# Substitutions in an antibody Fv modelled against an archaeal peptidase domain protein

The target was an archaeal Peptidase S24/S26A/S26B/S26C domain-containing protein, possibly a single domain of it.

Target sequence: MAQIQAVIVGESMSPTLADGQMVIFSTPEERKPSPNDIVLFSHPYKRMNLVKRISHITDEGKYFMVGDNSDLLSSEDSHNFGPIAGEKIMGVLRETD

Starting Fv: VH: EVQLVQSGGGLVQPGRSLRLSCTASGFLFSKYYMSWVRQAPGKGLEWVGFITIKLYKYTTEYAASVKGRFTISRDDSKSIAYLQMNSLKTEDTAVYYCTRKYGPKIYWGQGTLVTVSS VL: DVVMTQSPLSLPVTPGEPASISCRSSQSLLDDDDVQYLDWYLQKPGQSPQLLIYLVSNRASGVPDRFSGSGSGTDFTLKISRVEAEDVGVYYCMQSIIPGLFTFGPGTKVDIK

Modelled complex:
């Protein structure tokens, strides 16, 4: 089972994921990412990876990303950079609870 | 297709109130911020304010020129955004646009003229 | 608050010649990663504004390659390599670091002389 380990930086997923928290993601090979999943993906314009929650799937079949933190200055998300193509998604956090 | 259809403008006297409506279709309205932008005759574009989504508790922000007089609200069940304008002044005379940002792109309503004159 | 300014405010042009519009922000638009939410809009007479350039230098779909954007930090430029008659209108720079909060420059009116 392929896994990706990442350390959370910043507050955009607060309080769900904390700054400095280690998170293990599964690859999306067997499960298509779906609304409410937390995902690891490539920023479309920056050389960095982001962790966000999928708000919804757009009519074009792309994933609209949001942060859990309500402070609009704490995060960039799809309101800034637009929805994300599925090939940009590298990891899916399965709900274990 | 994304559409923002506006209504509610007209001629009003200073000190009166007016409510503008913006009816949305062709997208998941409840998942997107809605903003209002105005343009006085012969002048530039001026941001008026915006409202967030349910996830962020429908918080709002306003330009200093309208804060305390204007209120932005939304009814997600009807896909309508509202701009309530109270204590109108002659300097509020403008075409008012409702807008929706989708990544880098802004979708604009057709504009609604509000004229504030004695 | 971020204040956006533009220069010049009025720009008469001759068709076929280049044009250049400057935009300045009162605060740097840089964050940690060099991506800057600075856009350019054109409002043709009688129309709503239309997107030309986003994120400093990316042309929107359908925008001719005679339009280009550049700049960083506080200083940004829109260039038109060869002005055409259809380019008449008012050009706005706009900053949108907070989604939904749009800070427009005062506009540059481009006319054929």
């Amino acid at each position: 089972m392929a896994q990706i380990q990442a350390v959370i930086v910043g507050e955009s997923m607060s309080p769900t994921l904390a700054d400095g928290q280690m998170v293990i993601f599964s690859t999306p090979e067997e499960r298509k990412p779906s609304p409410n999943d937390i995902v690891l993906f490539s920023h479309p314009y920056k050389r960095m990876n982001l962790v966000k929650r999928i708000s919804h799937i757009t009519d074009e079949g792309k994933y609209f990303m949001v942060g859990d933190n309500s402070d609009l200055l704490s995060s960039e998300d799809s309101h800034n950079f637009g929805p994300i193509a599925g090939e940009k998604i590298m990891g899916v956090l399965r709900e274990t609870d | 297709e994304v559409q923002l259809v506006q209504s509610g403008g007209g001629l009003v006297q200073p000190g009166r109130s007016l409510r503008l409506s913006c009816t949305a279709s062709g997208f998941l309205f409840s998942k997107y911020y809605m903003s209002w932008v105005r343009q006085a005759p012969g002048k530039g574009l001026e941001w008026v304010g915006f409202i967030t989504i349910k996830l962020y508790k429908y918080t709002t922000e306003y330009a200093a020129s309208v804060k305390g007089r204007f209120t932005i609200s939304r009814d997600d069940s009807k896909s309508i955004a509202y701009l309530q304008m109270n204590s109108l002044k002659t300097e509020d005379t403008a075409v008012y646009y409702c807008t929706r940002k989708y990544g880098p792109k802004i979708y604009w309503g057709q504009g609604t003229l509000v004229t504030v004159s004695s | 608050d971020v204040v956006m300014t533009q220069s010049p405010l009025s720009l008469p042009v001759t068709p076929g010649e280049p044009a250049s519009i400057s935009c300045r922000s009162s605060q740097s638009l840089l964050d940690d990663d060099d991506v800057q939410y600075l856009d350019w809009y054109l409002q043709k007479p009688g129309q709503s504004p239309q997107l030309l350039i986003y994120l400093v230098s990316n042309r929107a779909s359908g925008v001719p390659d005679r339009f280009s954007g550049s700049g960083s930090g506080t200083d940004f430029t829109l260039k038109i390599s060869r002005v055409e008659a259809e380019d008449v209108g008012v050009y706005y720079c706009m900053q949108s670091i907070i989604p939904g909060l749009f800070t427009f420059g005062p506009g540059t009116k481009v006319d054929i002389k």

The site on the target included loop residues Y45 and K46, strand residues H56, F64 and V66, and a stretch of loops and helices from G67 to P83. Binder residues carry a VH or VL prefix and are numbered sequentially along each chain; unprefixed residues belong to the target. All structures and outcomes were model predictions, and experiments might show something different.

## Round 1: VH G103L

VH G103 in CDR-H3 lightly brushed S78 through G82. With leucine there, the design scored level with the parent sequence, which was kept. The new side chain lay against Y45, F81 and G82, so there appeared to be room for it, but the added contact brought no predicted benefit.

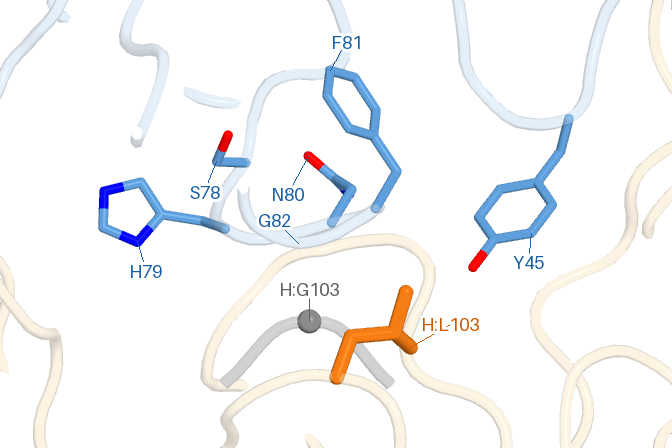
VH G103L, with the old side chain in gray, the new one in orange, and target Y45 and S78 through G82 in blue. Throughout, dashed lines are the polar contacts of just the one model drawn; a bond that most other predictions lack is treated as absent in the text.

## Round 2: VH I53Y and VL Y37N

VH I53 in CDR-H2 grazed H79, while VL Y37 in CDR-L1 hydrogen-bonded to E76 and rested against E76 and N80. The pair produced a large predicted loss and was dropped. Neither new residue could be placed reliably, leaving no contacts to explain the result.

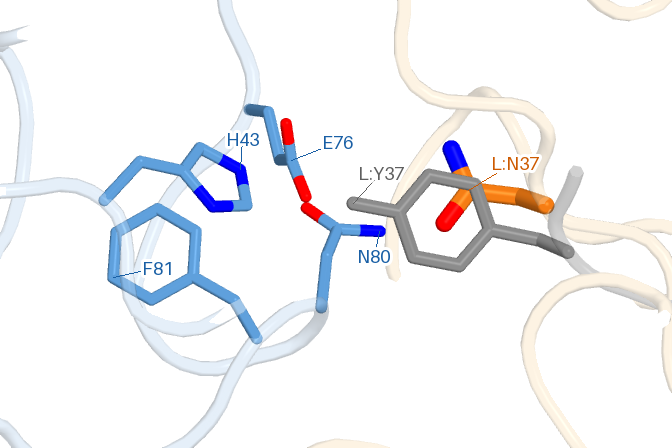
VL Y37N with target H43, E76, N80 and F81.

## Round 3: VH Y32V and VL S96N

VH Y32 in CDR-H1 lay against H56 and F64 and hydrogen-bonded to H56; VL S96 in CDR-L3 scarcely reached N80. The variant scored below the parent sequence. The VL N96 backbone bonded to N80, but VH V32 only skimmed H56 and H79. Losing the ring over the target's strands may have outweighed the new backbone bonds here and elsewhere.

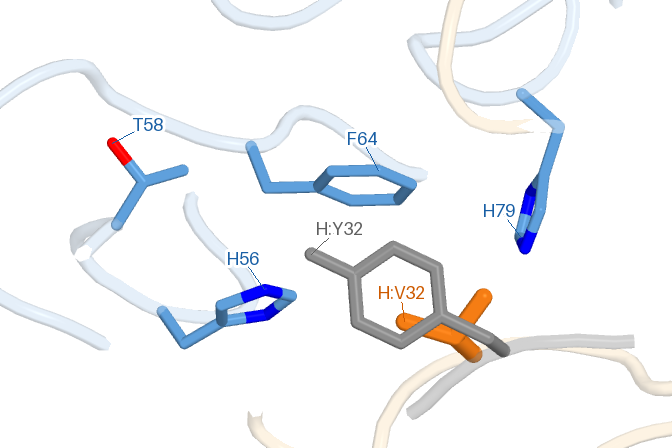
VH Y32V with target H56, T58, F64 and H79.

## Round 4: VH G103S and VL Y54R

Serine replaced the lightly engaged VH G103, and arginine replaced framework residue VL Y54, which leaned on Y45. This design came out behind in the prediction. VH S103 bonded to the N80 backbone, but VL R54 hardly met Y45, and VL Y37 and VL I97 lost contacts with N80. Either substitution could have been responsible.

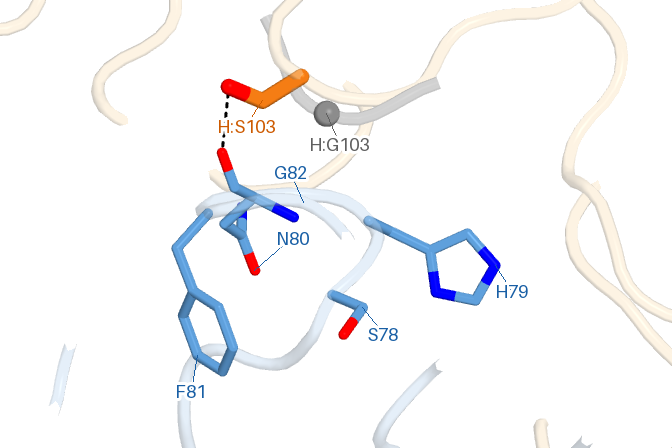
VH G103S with target S78 through G82.

## Round 5: VH Y33I and VH Y102D

VH Y33 in CDR-H1 contacted L72 and H79, and VH Y102 in CDR-H3 hydrogen-bonded to E60 and touched P83. The modelled interface improved, and both substitutions entered the parent sequence.

VH I33 stayed against H79 and bonded to it through its own backbone, while VH D102 met F64. Hydrogen bonds also formed between the VH G103 and S78 backbones, and VH Y56 switched its bond from G67 to D77. Smaller side chains may have let the loops settle closer, though neither substitution was tested alone.

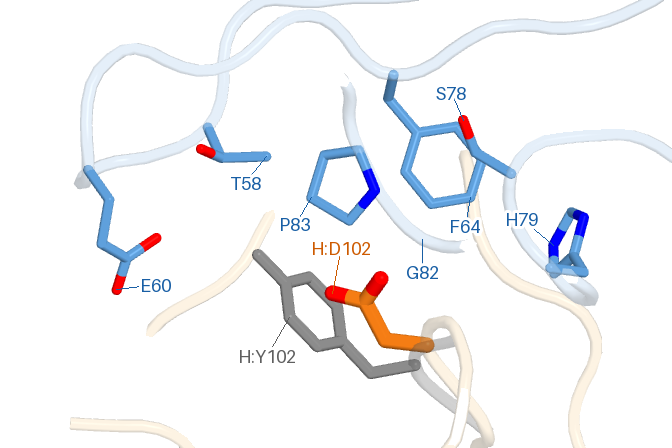
VH Y102D with target residues including E60, F64, H79 and P83.

## Round 6: VL V35D and VL Y54I

VL V35 in CDR-L1 sat against Y45 and K46, and framework VL Y54 against Y45. The pair gave a predicted gain and was carried forward.

The VL D35 backbone bonded to K46, and VL I54 preserved the Y45 contact. VL Y37 gained a hydrogen bond to H43 and VH K101 to the H79 backbone, while VL D31 lost its salt bridge with K46. The benefit may have come from this wider adjustment and could not be assigned to one substitution.

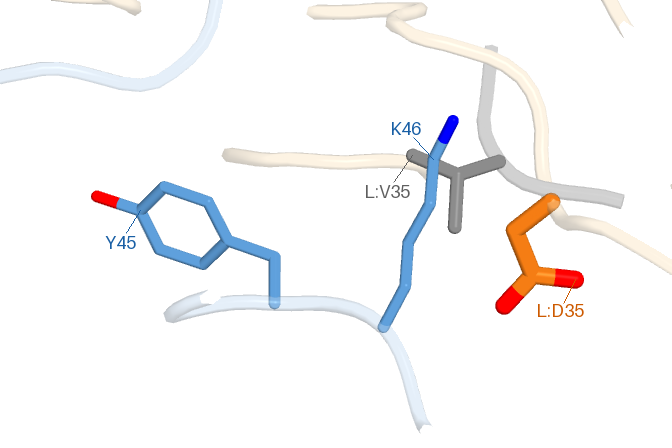
VL V35D with target Y45 and K46.

## Round 7: VL L55Y

VL L55 in CDR-L2 now touched both Y45 and K46. Tyrosine made a better predicted binder, which became the parent sequence. Its partners were unchanged, suggesting that a flat ring fitted the aromatic Y45 and the aliphatic stem of K46 better than branched leucine did.

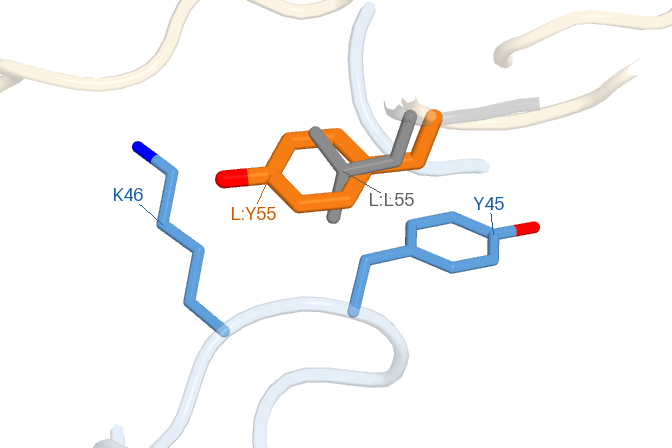
VL L55Y with target Y45 and K46.

## Round 8: VL Y55S and VL S96L

VL Y55 covered Y45 and K46, and VL S96 by now hydrogen-bonded to N80. Replacing both made the modelled interface deteriorate. VL S55 reached only Y45, and VL L96 touched N80 without bonding to it. The loss of the ring, the serine hydroxyl or both probably mattered.

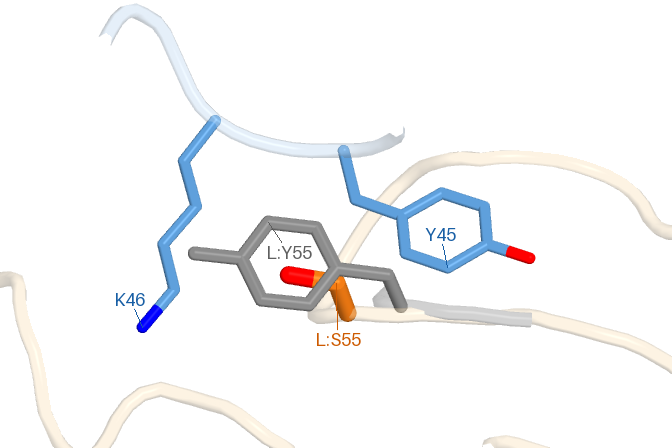
VL Y55S with target Y45 and K46.

## Round 9: VH L28I and VH L55Q

VH L28 in CDR-H1 contacted H56, and VH L55 in CDR-H2 contacted V66. The prediction was essentially unchanged, so the parent sequence stood. VH I28 still met H56, while VH Q55 exchanged nonpolar contact with V66 for a bond to the G67 backbone, perhaps an even trade.

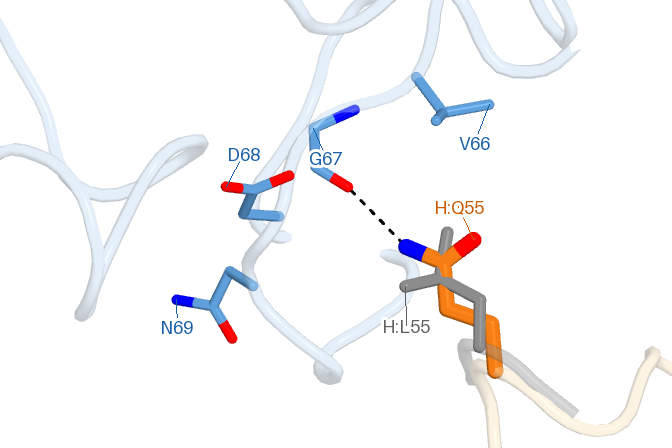
VH L55Q with target V66 through N69.

## Round 10: VH D102N and VL D33W

VH D102 now only skirted F64, P83 and nearby residues, and VL D33 in CDR-L1 had no stable target partner. The variant scored far below the parent sequence. VH N102 settled against P83, VL W33 remained unengaged, and VL Y37 lost its H43 bond and F81 contact. These changes hardly explained so large a drop; removing negative charge may have contributed.

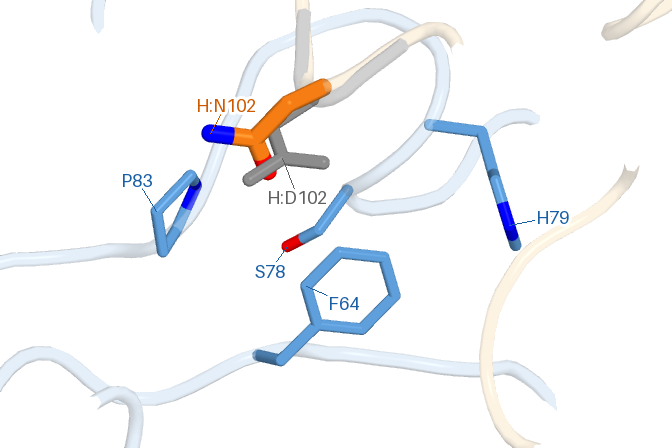
VH D102N with target F64, S78, H79 and P83.

## Round 11: VH K31R and VL G100R

VH K31 in CDR-H1 rested on H56, and VL G100 in CDR-L3 grazed H79. The result was a poorer predicted binder. VH R31 added hydrogen bonds to S55, and VL R100 formed a salt bridge with D77 and bonded to the L72 and S75 backbones. However, VL Y37 lost contacts with H43, N80 and F81, suggesting that accommodating the arginines disturbed the existing fit.

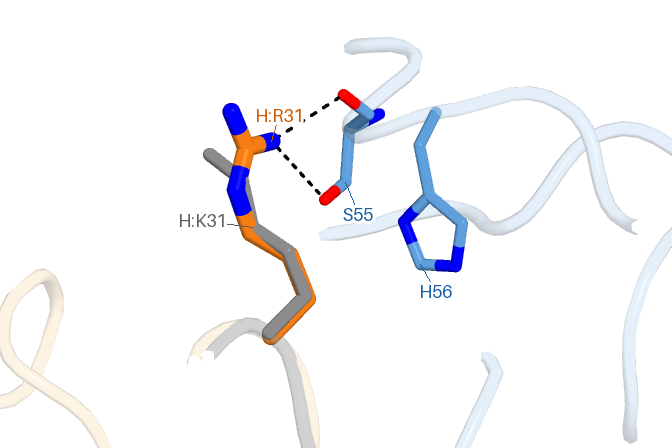
VH K31R with target S55 and H56.

## Round 12: VL Y55W

VL Y55, lying against Y45 and K46, was enlarged to tryptophan. A predicted loss followed. VL W55 contacted H43, Y45 and F81 but left K46, while VL Y37 gave up its H43 bond and F81 contact. The larger ring probably competed with VL Y37 for that surface.

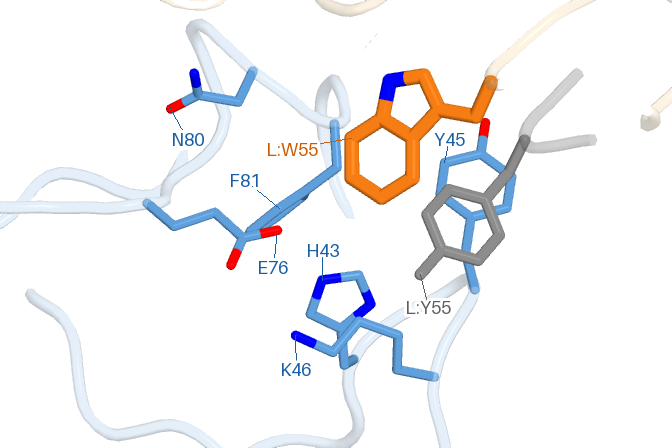
VL Y55W with target residues including H43, Y45, K46 and F81.

## Round 13: VH I33Q and VL P99I

VH I33 touched H79 and made a backbone bond to it, and VL P99 in CDR-L3 sat against L72, D77 and H79. The pair came out behind in the prediction. VH Q33 retained the H79 interactions, whereas VL I99 kept L72 but shifted to S75, E76 and N80. Proline's rigidity may have helped position the loop, although its effect was not isolated.

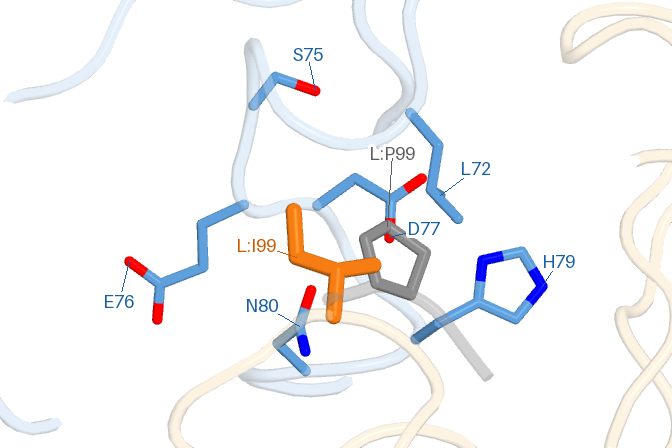
VL P99I with target L72, S75, E76, D77, H79 and N80.

## Round 14: VL I98R

VL I98 in CDR-L3 lay against L72. Arginine scored about the same and was not adopted. It contacted L73 instead and made a backbone bond to N80, which may have offset the lost L72 contact.

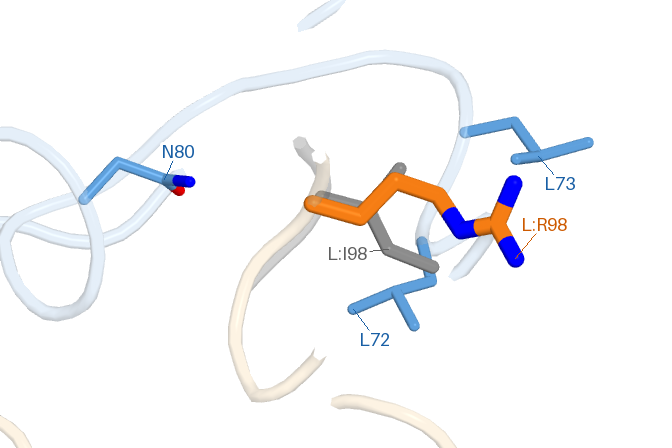
VL I98R with target L72, L73 and N80.

## Round 15: VH P104T

VH P104 in CDR-H3 made only glancing contact with Y45 and N80. With threonine, the modelled interface deteriorated. VH T104 still grazed Y45, but VL Y37 lost its H43 bond and F81 contact. The proline probably acted indirectly, by shaping the loop.

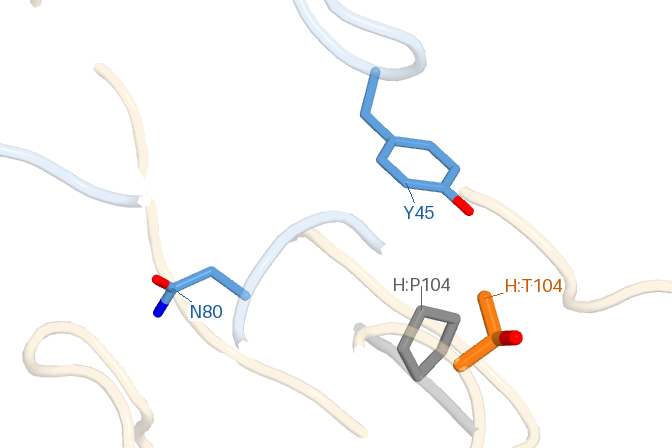
VH P104T with target Y45 and N80.

## Round 16: VH Y32K and VL Y37F

VH Y32 engaged H56 and F64. VL Y37 hydrogen-bonded to H43 and E76 and also touched K46, N80 and F81. The variant was a much poorer predicted binder. VH K32 kept an H56 bond and F64 contact, whereas VL F37, lacking the hydroxyl, lost its hydrogen bonds and touched only E76 and N80. This pointed to the hydroxyl, without excluding a cost from the lysine.

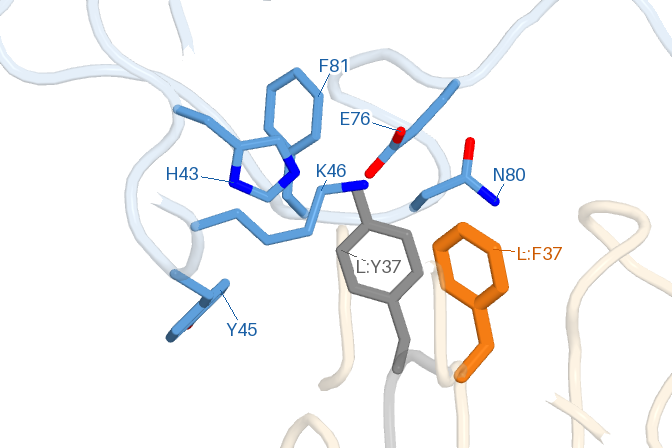
VL Y37F with target residues including H43, E76, N80 and F81.

## Round 17: VH Y56A and VL N58D

VH Y56 in CDR-H2 lay over S70 and L72 and hydrogen-bonded to D77; VL N58 in CDR-L2 brushed Y45. The predicted loss was large. VH A56 retained only L72, VH F50 lost L72 and VH L55 lost V66, while VL D58 stayed peripheral. Removing the tyrosine was therefore the likelier cause.

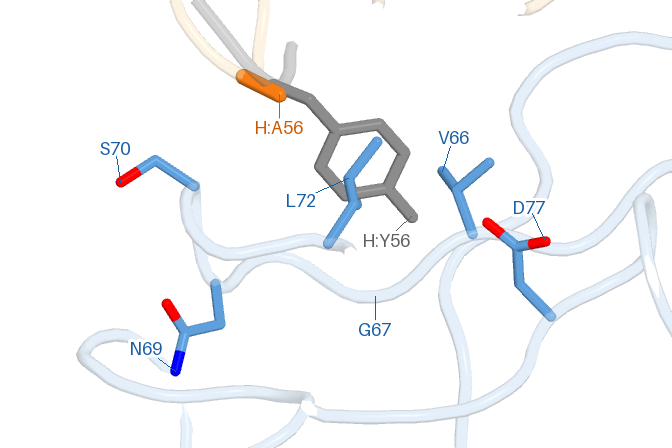
VH Y56A with target residues including V66, S70, L72 and D77.

## Round 18: VL Y37R and VL Y55V

VL Y37 bridged H43 and E76, and VL Y55 covered Y45 and K46. The design with both replaced scored below the parent sequence. VL R37 formed a salt bridge with E76 but brought positive charge close to K46, and VL V55 met only Y45. Repulsion and reduced packing may have outweighed the new ion pairing.

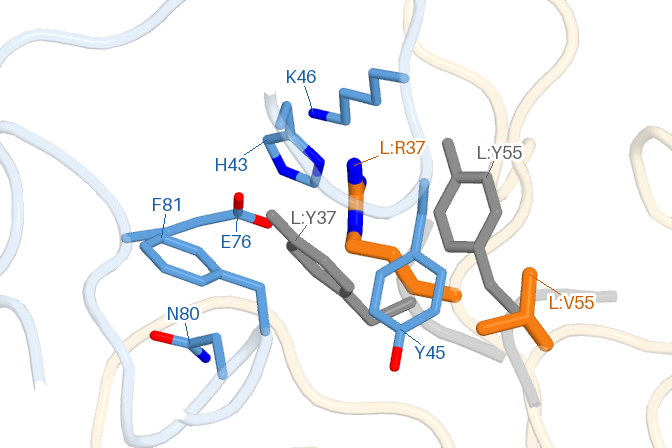
VL Y37R and VL Y55V with target residues including H43, Y45, K46 and E76.

## The design carrying VH Y33I, VH Y102D, VL V35D, VL Y54I and VL L55Y

The parent sequence established in round 7 was the best overall. It scored far above the starting Fv, and its interface was predicted with confidence.

Final Fv: VH: EVQLVQSGGGLVQPGRSLRLSCTASGFLFSKYIMSWVRQAPGKGLEWVGFITIKLYKYTTEYAASVKGRFTISRDDSKSIAYLQMNSLKTEDTAVYYCTRKDGPKIYWGQGTLVTVSS VL: DVVMTQSPLSLPVTPGEPASISCRSSQSLLDDDDDQYLDWYLQKPGQSPQLLIIYVSNRASGVPDRFSGSGSGTDFTLKISRVEAEDVGVYYCMQSIIPGLFTFGPGTKVDIK

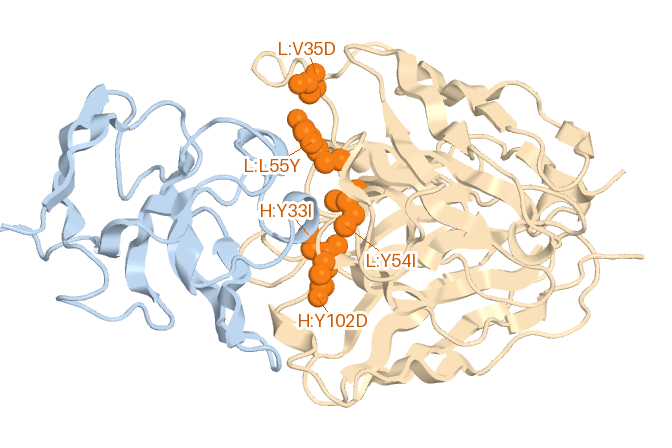
The final complex, with the target in pale blue, the binder in pale orange and the side chains that differ from the start as orange spheres.

## What the predictions favored

Around H43, Y45, K46 and E76, the predictions favored tyrosine at VL 37 and VL 55. The evidence was cleanest at VL 55, where tyrosine outscored both leucine and tryptophan in single substitutions. VL Y37 supplied a ring and a hydrogen-bonding hydroxyl. It was never replaced alone, but every design that replaced it or later broke its H43 bond came out behind.

Elsewhere, the favored design kept VH Y32 against H56 and F64, VH Y56 across S70, L72 and D77, and the small, polar VL S96 beside N80. It held S78 and H79 through hydrogen bonds involving backbone atoms, from VH I33, VH K101 and VH G103. Isoleucine at VH 33 and VL 54 and aspartate at VH 102 and VL 35 were favored as members of pairs.

The predictions argued against removing the retained interface tyrosines, replacing VH P104 and, less certainly, replacing VL P99 or removing the aspartates at VH 102 and VL 33 together. Extra bulk or new salt bridges brought no predicted advantage when they came at the expense of the fit around VL Y37.